# Side-chain variants of a minibinder against a putative Se/S carrier protein

The target is a bacterial putative Se/S carrier protein-like domain-containing protein.

Target sequence: MKCVFIFESIHRVMKAEKLLKGKGIKIDLVPVPREISSDCGVAIELSTDSEKEACLLLGENKVSILECYARGPEGRFEKKVEIKI

Starting binder sequence: WEEKIREIAKEYLVLYRAEKLSEDGRLVALLVVRRDGESYIIAIAQEGEDEYEIWDMEDMDEEEAKDFLKRFARKGGRFIEN

Modelled complex:
Amino acid sequence: MKCVFIFESIHRVMKAEKLLKGKGIKIDLVPVPREISSDCGVAIELSTDSEKEACLLLGENKVSILECYARGPEGRFEKKVEIKI
Amino acid sequence: WEEKIREIAKEYLVLYRAEKLSEDGRLVALLVVRRDGESYIIAIAQEGEDEYEIWDMEDMDEEEAKDFLKRFARKGGRFIEN
Repeated sequence: MKCVFIFESIHRVMKAEKLLKGKGIKIDLVPVPREISSDCGVAIELSTDSEKEACLLLGENKVSILECYARGPEGRFEKKVEIKI
Repeated sequence: WEEKIREIAKEYLVLYRAEKLSEDGRLVALLVVRRDGESYIIAIAQEGEDEYEIWDMEDMDEEEAKDFLKRFARKGGRFIEN
């Protein structure tokens, strides 16, 4: 299963990418899904197994996640309650 | 879509382009551009003829932006240098 992290700006995406990769967390840079936003943007896709670790790492480094979405079995995104860290 | 890039090229010098198809079939391009000695990232999507977003690079330089576009395009995308 995959989840998608949405950020406020491209700067936050790049910082998050560096931090997550530096910790060895597998991520992909993907376009923000149309289902989430009609605006163009870049989001970070990762395994739901890594979600908790990623959230903790980003929080420790003051990189705020705007929203987190998980892809359901039907391919639809379901918004997760953002957990402040 | 090439028309959108032509419109952008009227105001900006387009240095690099990365294209990637999202899982839902949405083609998105990222452009590293320059205008008046300042650099920007422009995001465009195939939907909507005149819609694009300009992202401030803040403390990122053009080389970092170029590398970001390459990483964006790494899986299933295309990177183009102008």

All structures and effects on binding described here are computed rather than measured.

## The binder's second helix and fourth strand

The first design carries F68R and is predicted to bind far worse than the starting binder. Phe68, on the binder's second helix, rests against target Ile10, Val13, Met14, Leu29 and Val42. With arginine there, no reliable binding mode emerges, probably because this hydrophobic patch offers nothing to offset a buried charge.

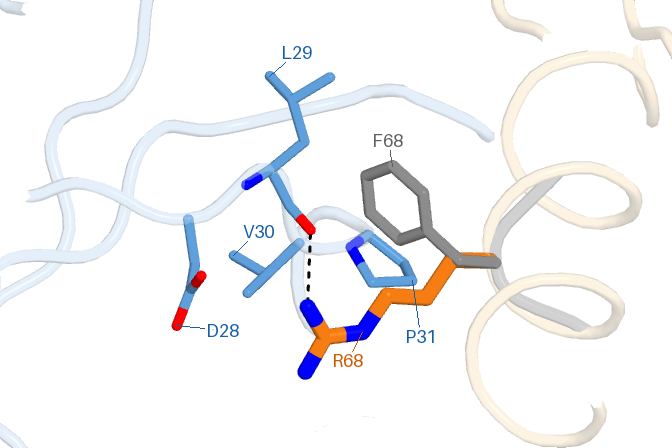
F68R near target Asp28, Leu29, Val30 and Pro31, with the old side chain gray, the new one orange and target residues blue. Only one of the repeated predictions is pictured each time, with dashes for its possible hydrogen bonds; a bond that most other predictions lack is treated as absent in the text.

W55K is predicted to be beneficial, and this design becomes the current lead. On the fourth strand, Trp55 lies against target Ile10, Gly41 and Val42, whereas lysine hydrogen-bonds to the backbone of target Ser38 and touches Cys40. Binder Met60 also gains contact with target His11. A flexible, positive donor may suit this target loop, which offers both backbone partners and the acidic Asp39.

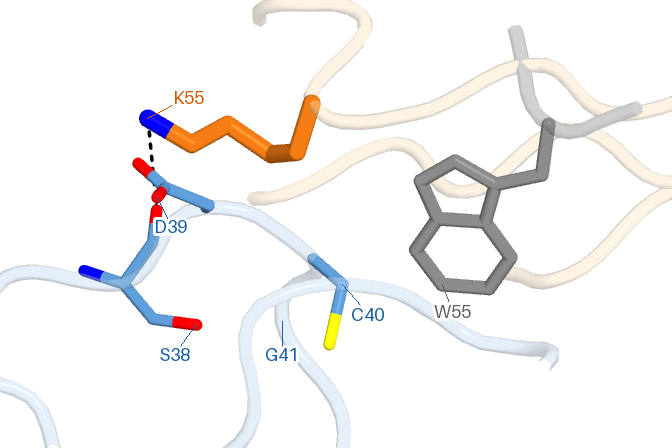
W55K beside target Ser38, Asp39, Cys40 and Gly41.

D24Q/E58I/K75A underperforms the current lead by a wide margin in silico. In the lead, the binder's loop residue Asp24 bonds to the backbone of target Arg34, Glu58 on the fourth strand bonds to target Ile10 and His11, and Lys75 forms a salt bridge with target Asp28. The mutant cannot be placed with confidence, and the three changes cannot be weighed separately.

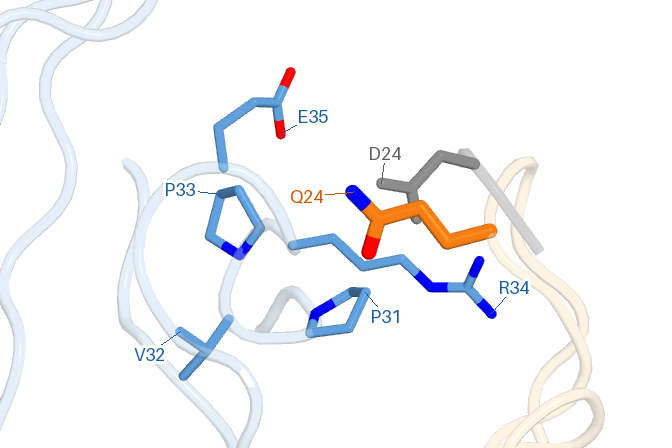
D24Q with the target segment from Pro31 to Glu35.

G25D/K55I/F68W is expected to hurt severely, leaving the bound arrangement uncertain. Gly25, on the binder's second strand, normally shares a backbone hydrogen bond with target Arg34. Aspartate may constrain that backbone, isoleucine lacks the amine with which Lys55 reaches target Ser38, and tryptophan may be too bulky for the Phe68 site. Any of these could be responsible.

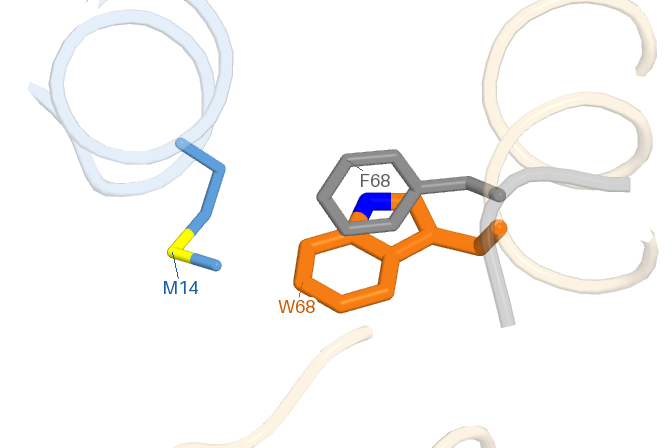
F68W shown with target Met14.

The single mutation F68Y is predicted to be neutral, so the lead keeps phenylalanine. Tyrosine still meets target Ile10, Met14 and Leu29, although contact with Val13 is lost. Set beside the arginine result, this suggests that the patch accepts an uncharged ring of about this size, with no evident gain from a hydroxyl.

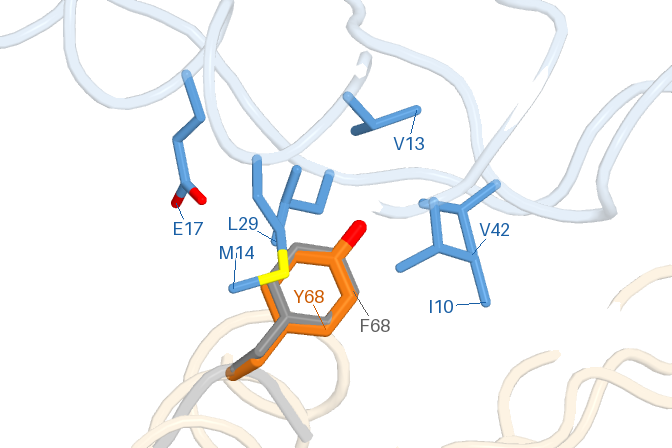
F68Y among target Ile10, Val13, Met14, Glu17, Leu29 and Val42.

## Around target Pro31 and Arg34

S22E/R26V/E58S is predicted to bind much worse. In the lead, Ser22 on the first strand touches target Pro31, while Arg26 on the second bonds to the backbone of target Val32 and Ile36 and lies along Arg34. The mutant docks differently: Glu22 takes over the backbone bonds to target Ile10 and His11 from Glu58, Val26 meets His11, and Ser58 has no stable partner. These new contacts apparently do not make up for the original arrangement.

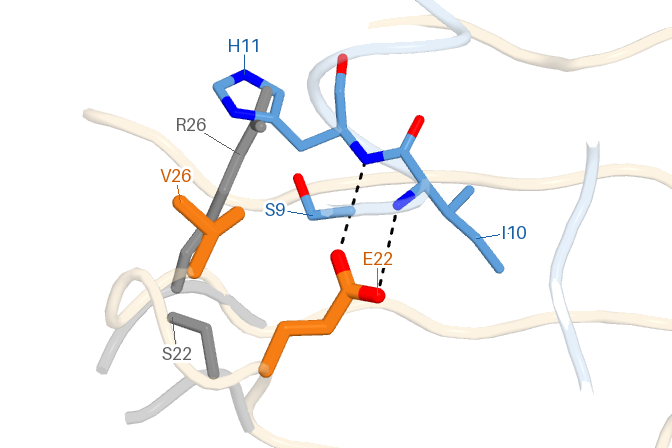
R26V and S22E with target Ser9, Ile10 and His11.

The combination L21R/R26Q/E58D is predicted to be deleterious. Binder position 21, on the first strand, only grazes target Pro31 with either side chain. Gln26 stays against target Arg34 without the arginine's backbone bonds, and Asp58 touches target His11 without the glutamate's hydrogen bonds, perhaps because it is one methylene shorter. Binder Arg74 also approaches the like-charged target Lys21. The design does not separate these possible costs.

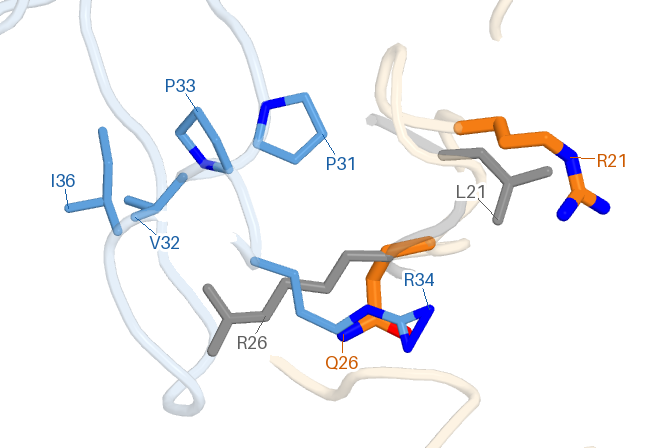
R26Q and L21R alongside target Pro31 to Arg34 and Ile36.

With L21E/S22E/R26E, predicted binding is far worse and no dependable complex forms. All three glutamates replace residues facing the target stretch from Pro31 to Ile36. Despite Arg34, this stretch largely presents nonpolar side chains and backbone carbonyls, which plausibly make a poor setting for clustered carboxylates.

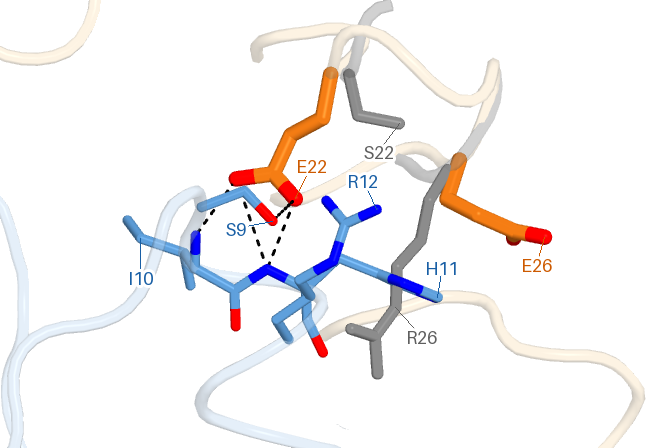
R26E and S22E with target Ser9, Ile10, His11 and Arg12.

F72R is expected to hurt greatly. Binder Phe72 sits one helical turn from Phe68 and covers target Leu29, Pro31 and Val42, while the arginine variant has no well-defined placement. The two phenylalanines appear to form a shared hydrophobic core that tolerates arginine at neither position.

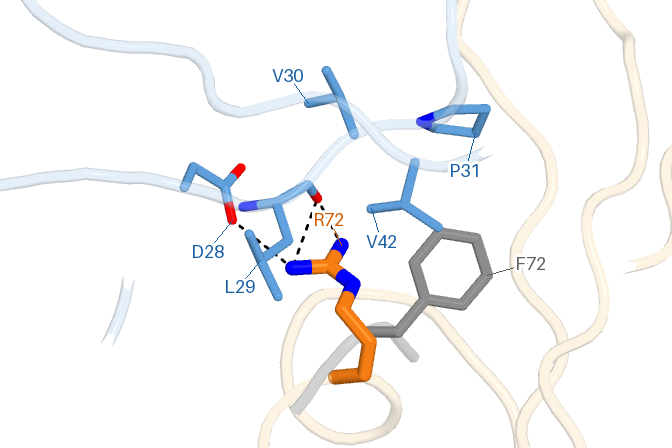
F72R near target Asp28 to Pro31 and Val42.

In silico, G25W/R26I/L30Y falls far below the current lead and yields no trustworthy complex. All three mutations lie on the second strand, where Gly25 and Arg26 bond to the target's Arg34 loop and Leu30 contacts target Val42. Crowding by the new rings and loss of the arginine's hydrogen bonds are both plausible causes.

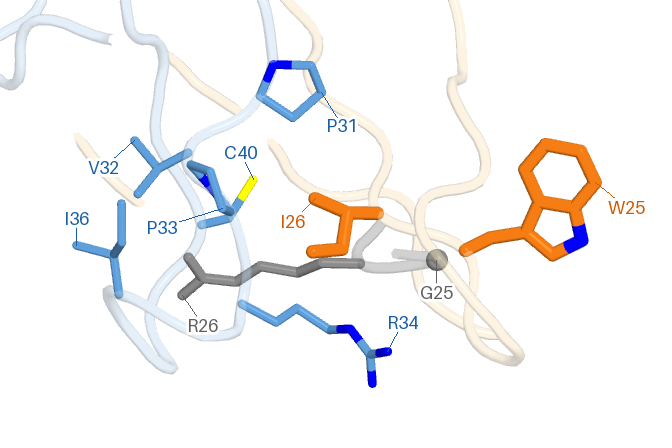
R26I and G25W beside target Pro31 to Arg34, Ile36 and Cys40.

## The polar rim and the target's helical face

E23Q/A43L/E58A outperforms the current lead in silico and replaces it, with Lys55 retained. In a binder loop, Glu23 forms a salt bridge with target Arg71; Gln23 instead hydrogen-bonds to that arginine and to the backbone of target Gly75. On the third strand, Ala43 scarcely reaches the target, but Leu43 fits against its Ile10, Gly41 and Val42.

Ala58 gives up the bonds to target Ile10 and His11, so these are dispensable in this background. Elsewhere, binder Glu64 gains a salt bridge with target Lys18 and binder Ser22 reaches target Pro33, while binder Leu30 leaves target Val42. The improvement belongs to the combination.

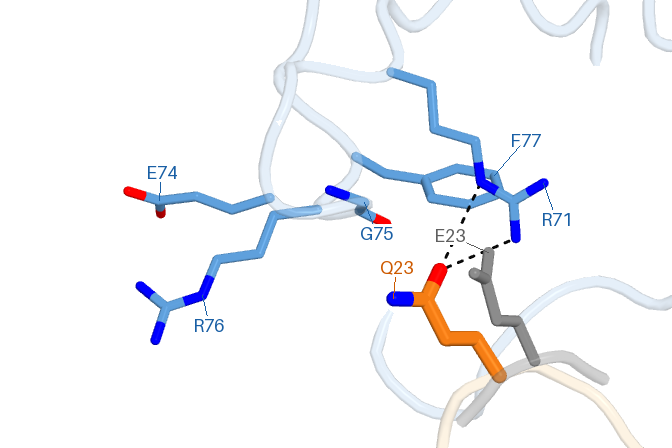
E23Q with target Arg71, Glu74, Gly75, Arg76 and Phe77.

Against this new lead, E47I/E64Q/R71W is predicted to be strongly deleterious, with no convincing bound structure. It removes two salt bridges from the second helix, binder Glu64 to target Lys18 and binder Arg71 to target Glu17. The binder's loop residue Glu47 only brushes target Arg34, so the helix mutations seem likelier causes, though neither is tested alone.

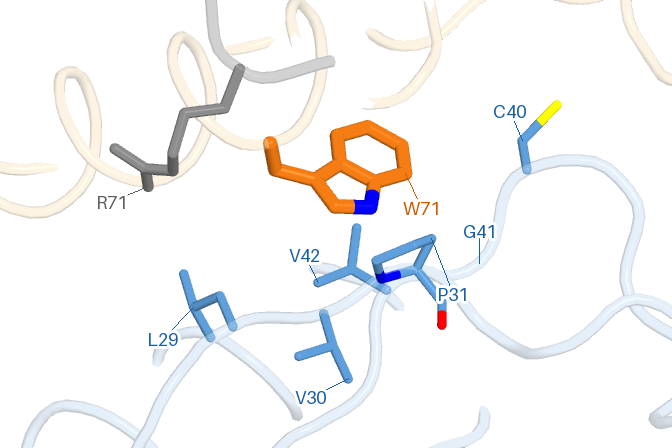
Binder mutation R71W with target Leu29 to Pro31 and Cys40 to Val42.

R26M/E64D/F68I is predicted to bind far worse. Asp64 preserves the salt bridge with target Lys18, but the binder shifts, and Met26 loses the arginine's bond to target Val32. Where Phe68 spans target Ile10, Val13, Met14, Glu17 and Leu29, isoleucine reaches only Met14. Hydrophobicity may be insufficient without the breadth of a ring, although the accompanying mutations limit that inference.

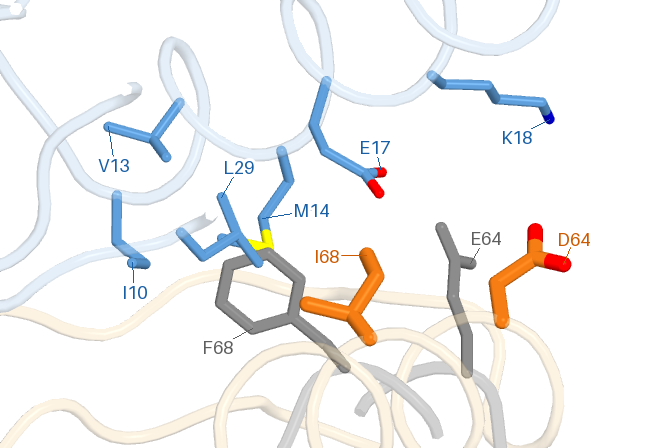
F68I and E64D facing target Ile10, Val13, Met14, Glu17, Lys18 and Leu29.

A large predicted loss follows R26M/R71K/F72M. Binder Lys71 maintains the salt bridge with target Glu17, but Met72 keeps only target Leu29, losing Pro31 and Val42, and Met26 makes little contact. The binder moves and gains salt bridges from its Lys20 to target Asp28 and from its Asp24 to target Arg71. These seemingly cannot replace the lost packing and backbone bonds.

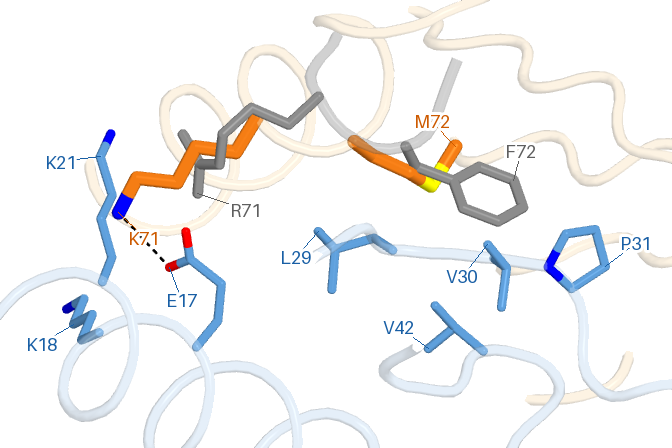
R71K and F72M near target Glu17, Lys21, Leu29, Pro31 and Val42.

## Across the binder's sheet

S22I underperforms in silico. Binder Ser22 touches target Pro31 and Pro33, whereas isoleucine touches only Pro31. Binder Leu30 regains target Val42, but the adjacent loop loosens, with Gln23 losing its bonds to target Arg71 and Gly75 and Asp24 leaving target Pro33. A small residue at position 22 probably lets this loop settle closer.

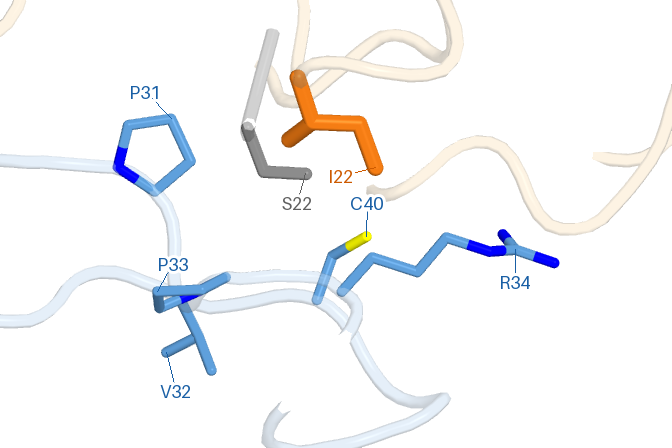
S22I beside target Pro31 to Arg34 and Cys40.

W1M/L43A/A58E is expected to help and is carried forward as the current lead. Returning to Ala43 sacrifices the leucine's packing, while the restored Glu58 bonds to the backbone of target Ile10 and His11 and to the His11 side chain. A carboxylate plausibly suits this site because backbone NH groups are exposed at the start of a helix. Binder Lys55 also regains its bond to target Ser38.

Binder position 1 has no lasting target contact before or after, so contacts do not explain any part it plays. The design differs from the earlier W55K lead only by W1M and E23Q, which places its advantage over that lead in one or both.

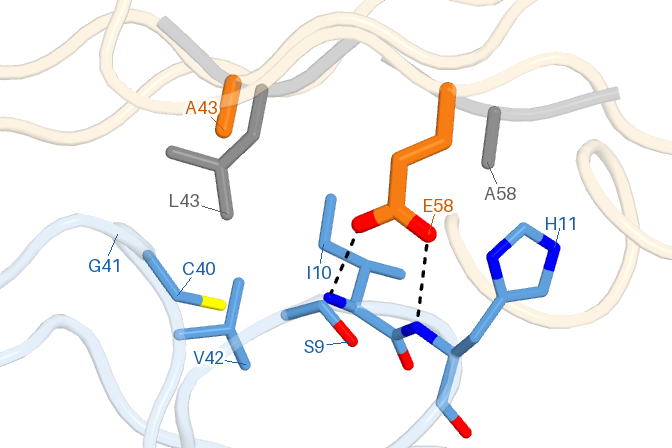
L43A and A58E with target Ser9 to His11 and Cys40 to Val42.

R26Q/E49P/E62L leaves predicted binding essentially unchanged and is not adopted. Gln26 still lies against target Arg34 but lacks the arginine's bond to the backbone of target Pro33. Binder positions 49, in a loop, and 62, on the second helix, make no persistent target contact. The arginine's hydrogen bond therefore seems optional here.

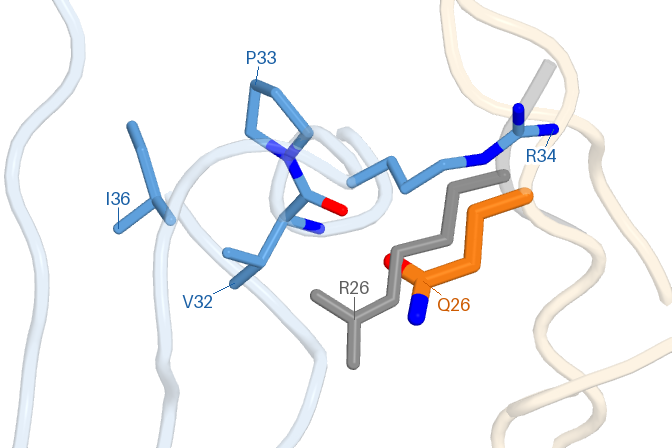
R26Q alongside target Val32, Pro33, Arg34 and Ile36.

## The interface as a whole

The best design carries W1M/E23Q/W55K relative to the starting binder and is predicted to bind far better, with a confidently modelled interface.

Its sequence is: MEEKIREIAKEYLVLYRAEKLSQDGRLVALLVVRRDGESYIIAIAQEGEDEYEIKDMEDMDEEEAKDFLKRFARKGGRFIEN

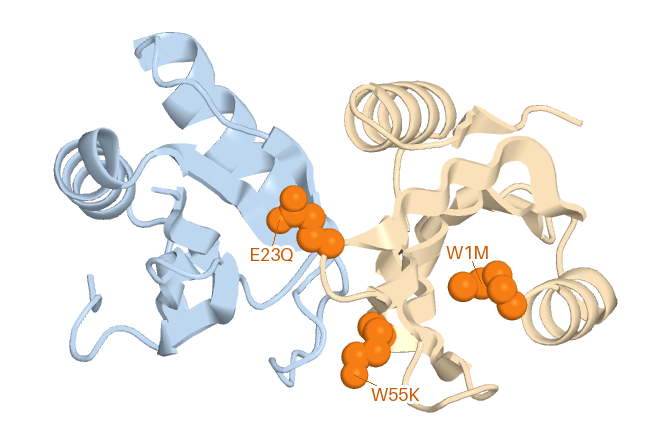
The whole complex, with the target pale blue, the binder pale orange and side chains that differ from the start as orange spheres.

The predictions favor uncharged aromatic rings at binder positions 68 and 72, covering target Ile10, Val13, Met14, Leu29, Pro31 and Val42. Phenylalanine serves at both, and tyrosine is tolerated at 68. Arginine is strongly disfavored at either, while Trp68, Ile68 and Met72 appear only in combinations that fare poorly.

Around this core, the preferred binder residues are polar: lysine over tryptophan at 55 near target Ser38, a small serine at 22 against target Pro31 and, less certainly, glutamine at 23 facing target Arg71. Position 26 accepts arginine or glutamine along target Arg34. Glu58 suits the start of the target helix, although alanine is tolerated alongside Gln23 and Leu43. The best design also keeps binder Asp24 at the target's Arg34 backbone, and salt bridges from binder Arg71 and Lys75 to target Glu17 and Asp28, respectively.

On evidence drawn mostly from combined mutations, the predictions argue against bulky or acidic residues at binder position 22, replacement of Gly25, and hydrophobic or acidic residues at 26.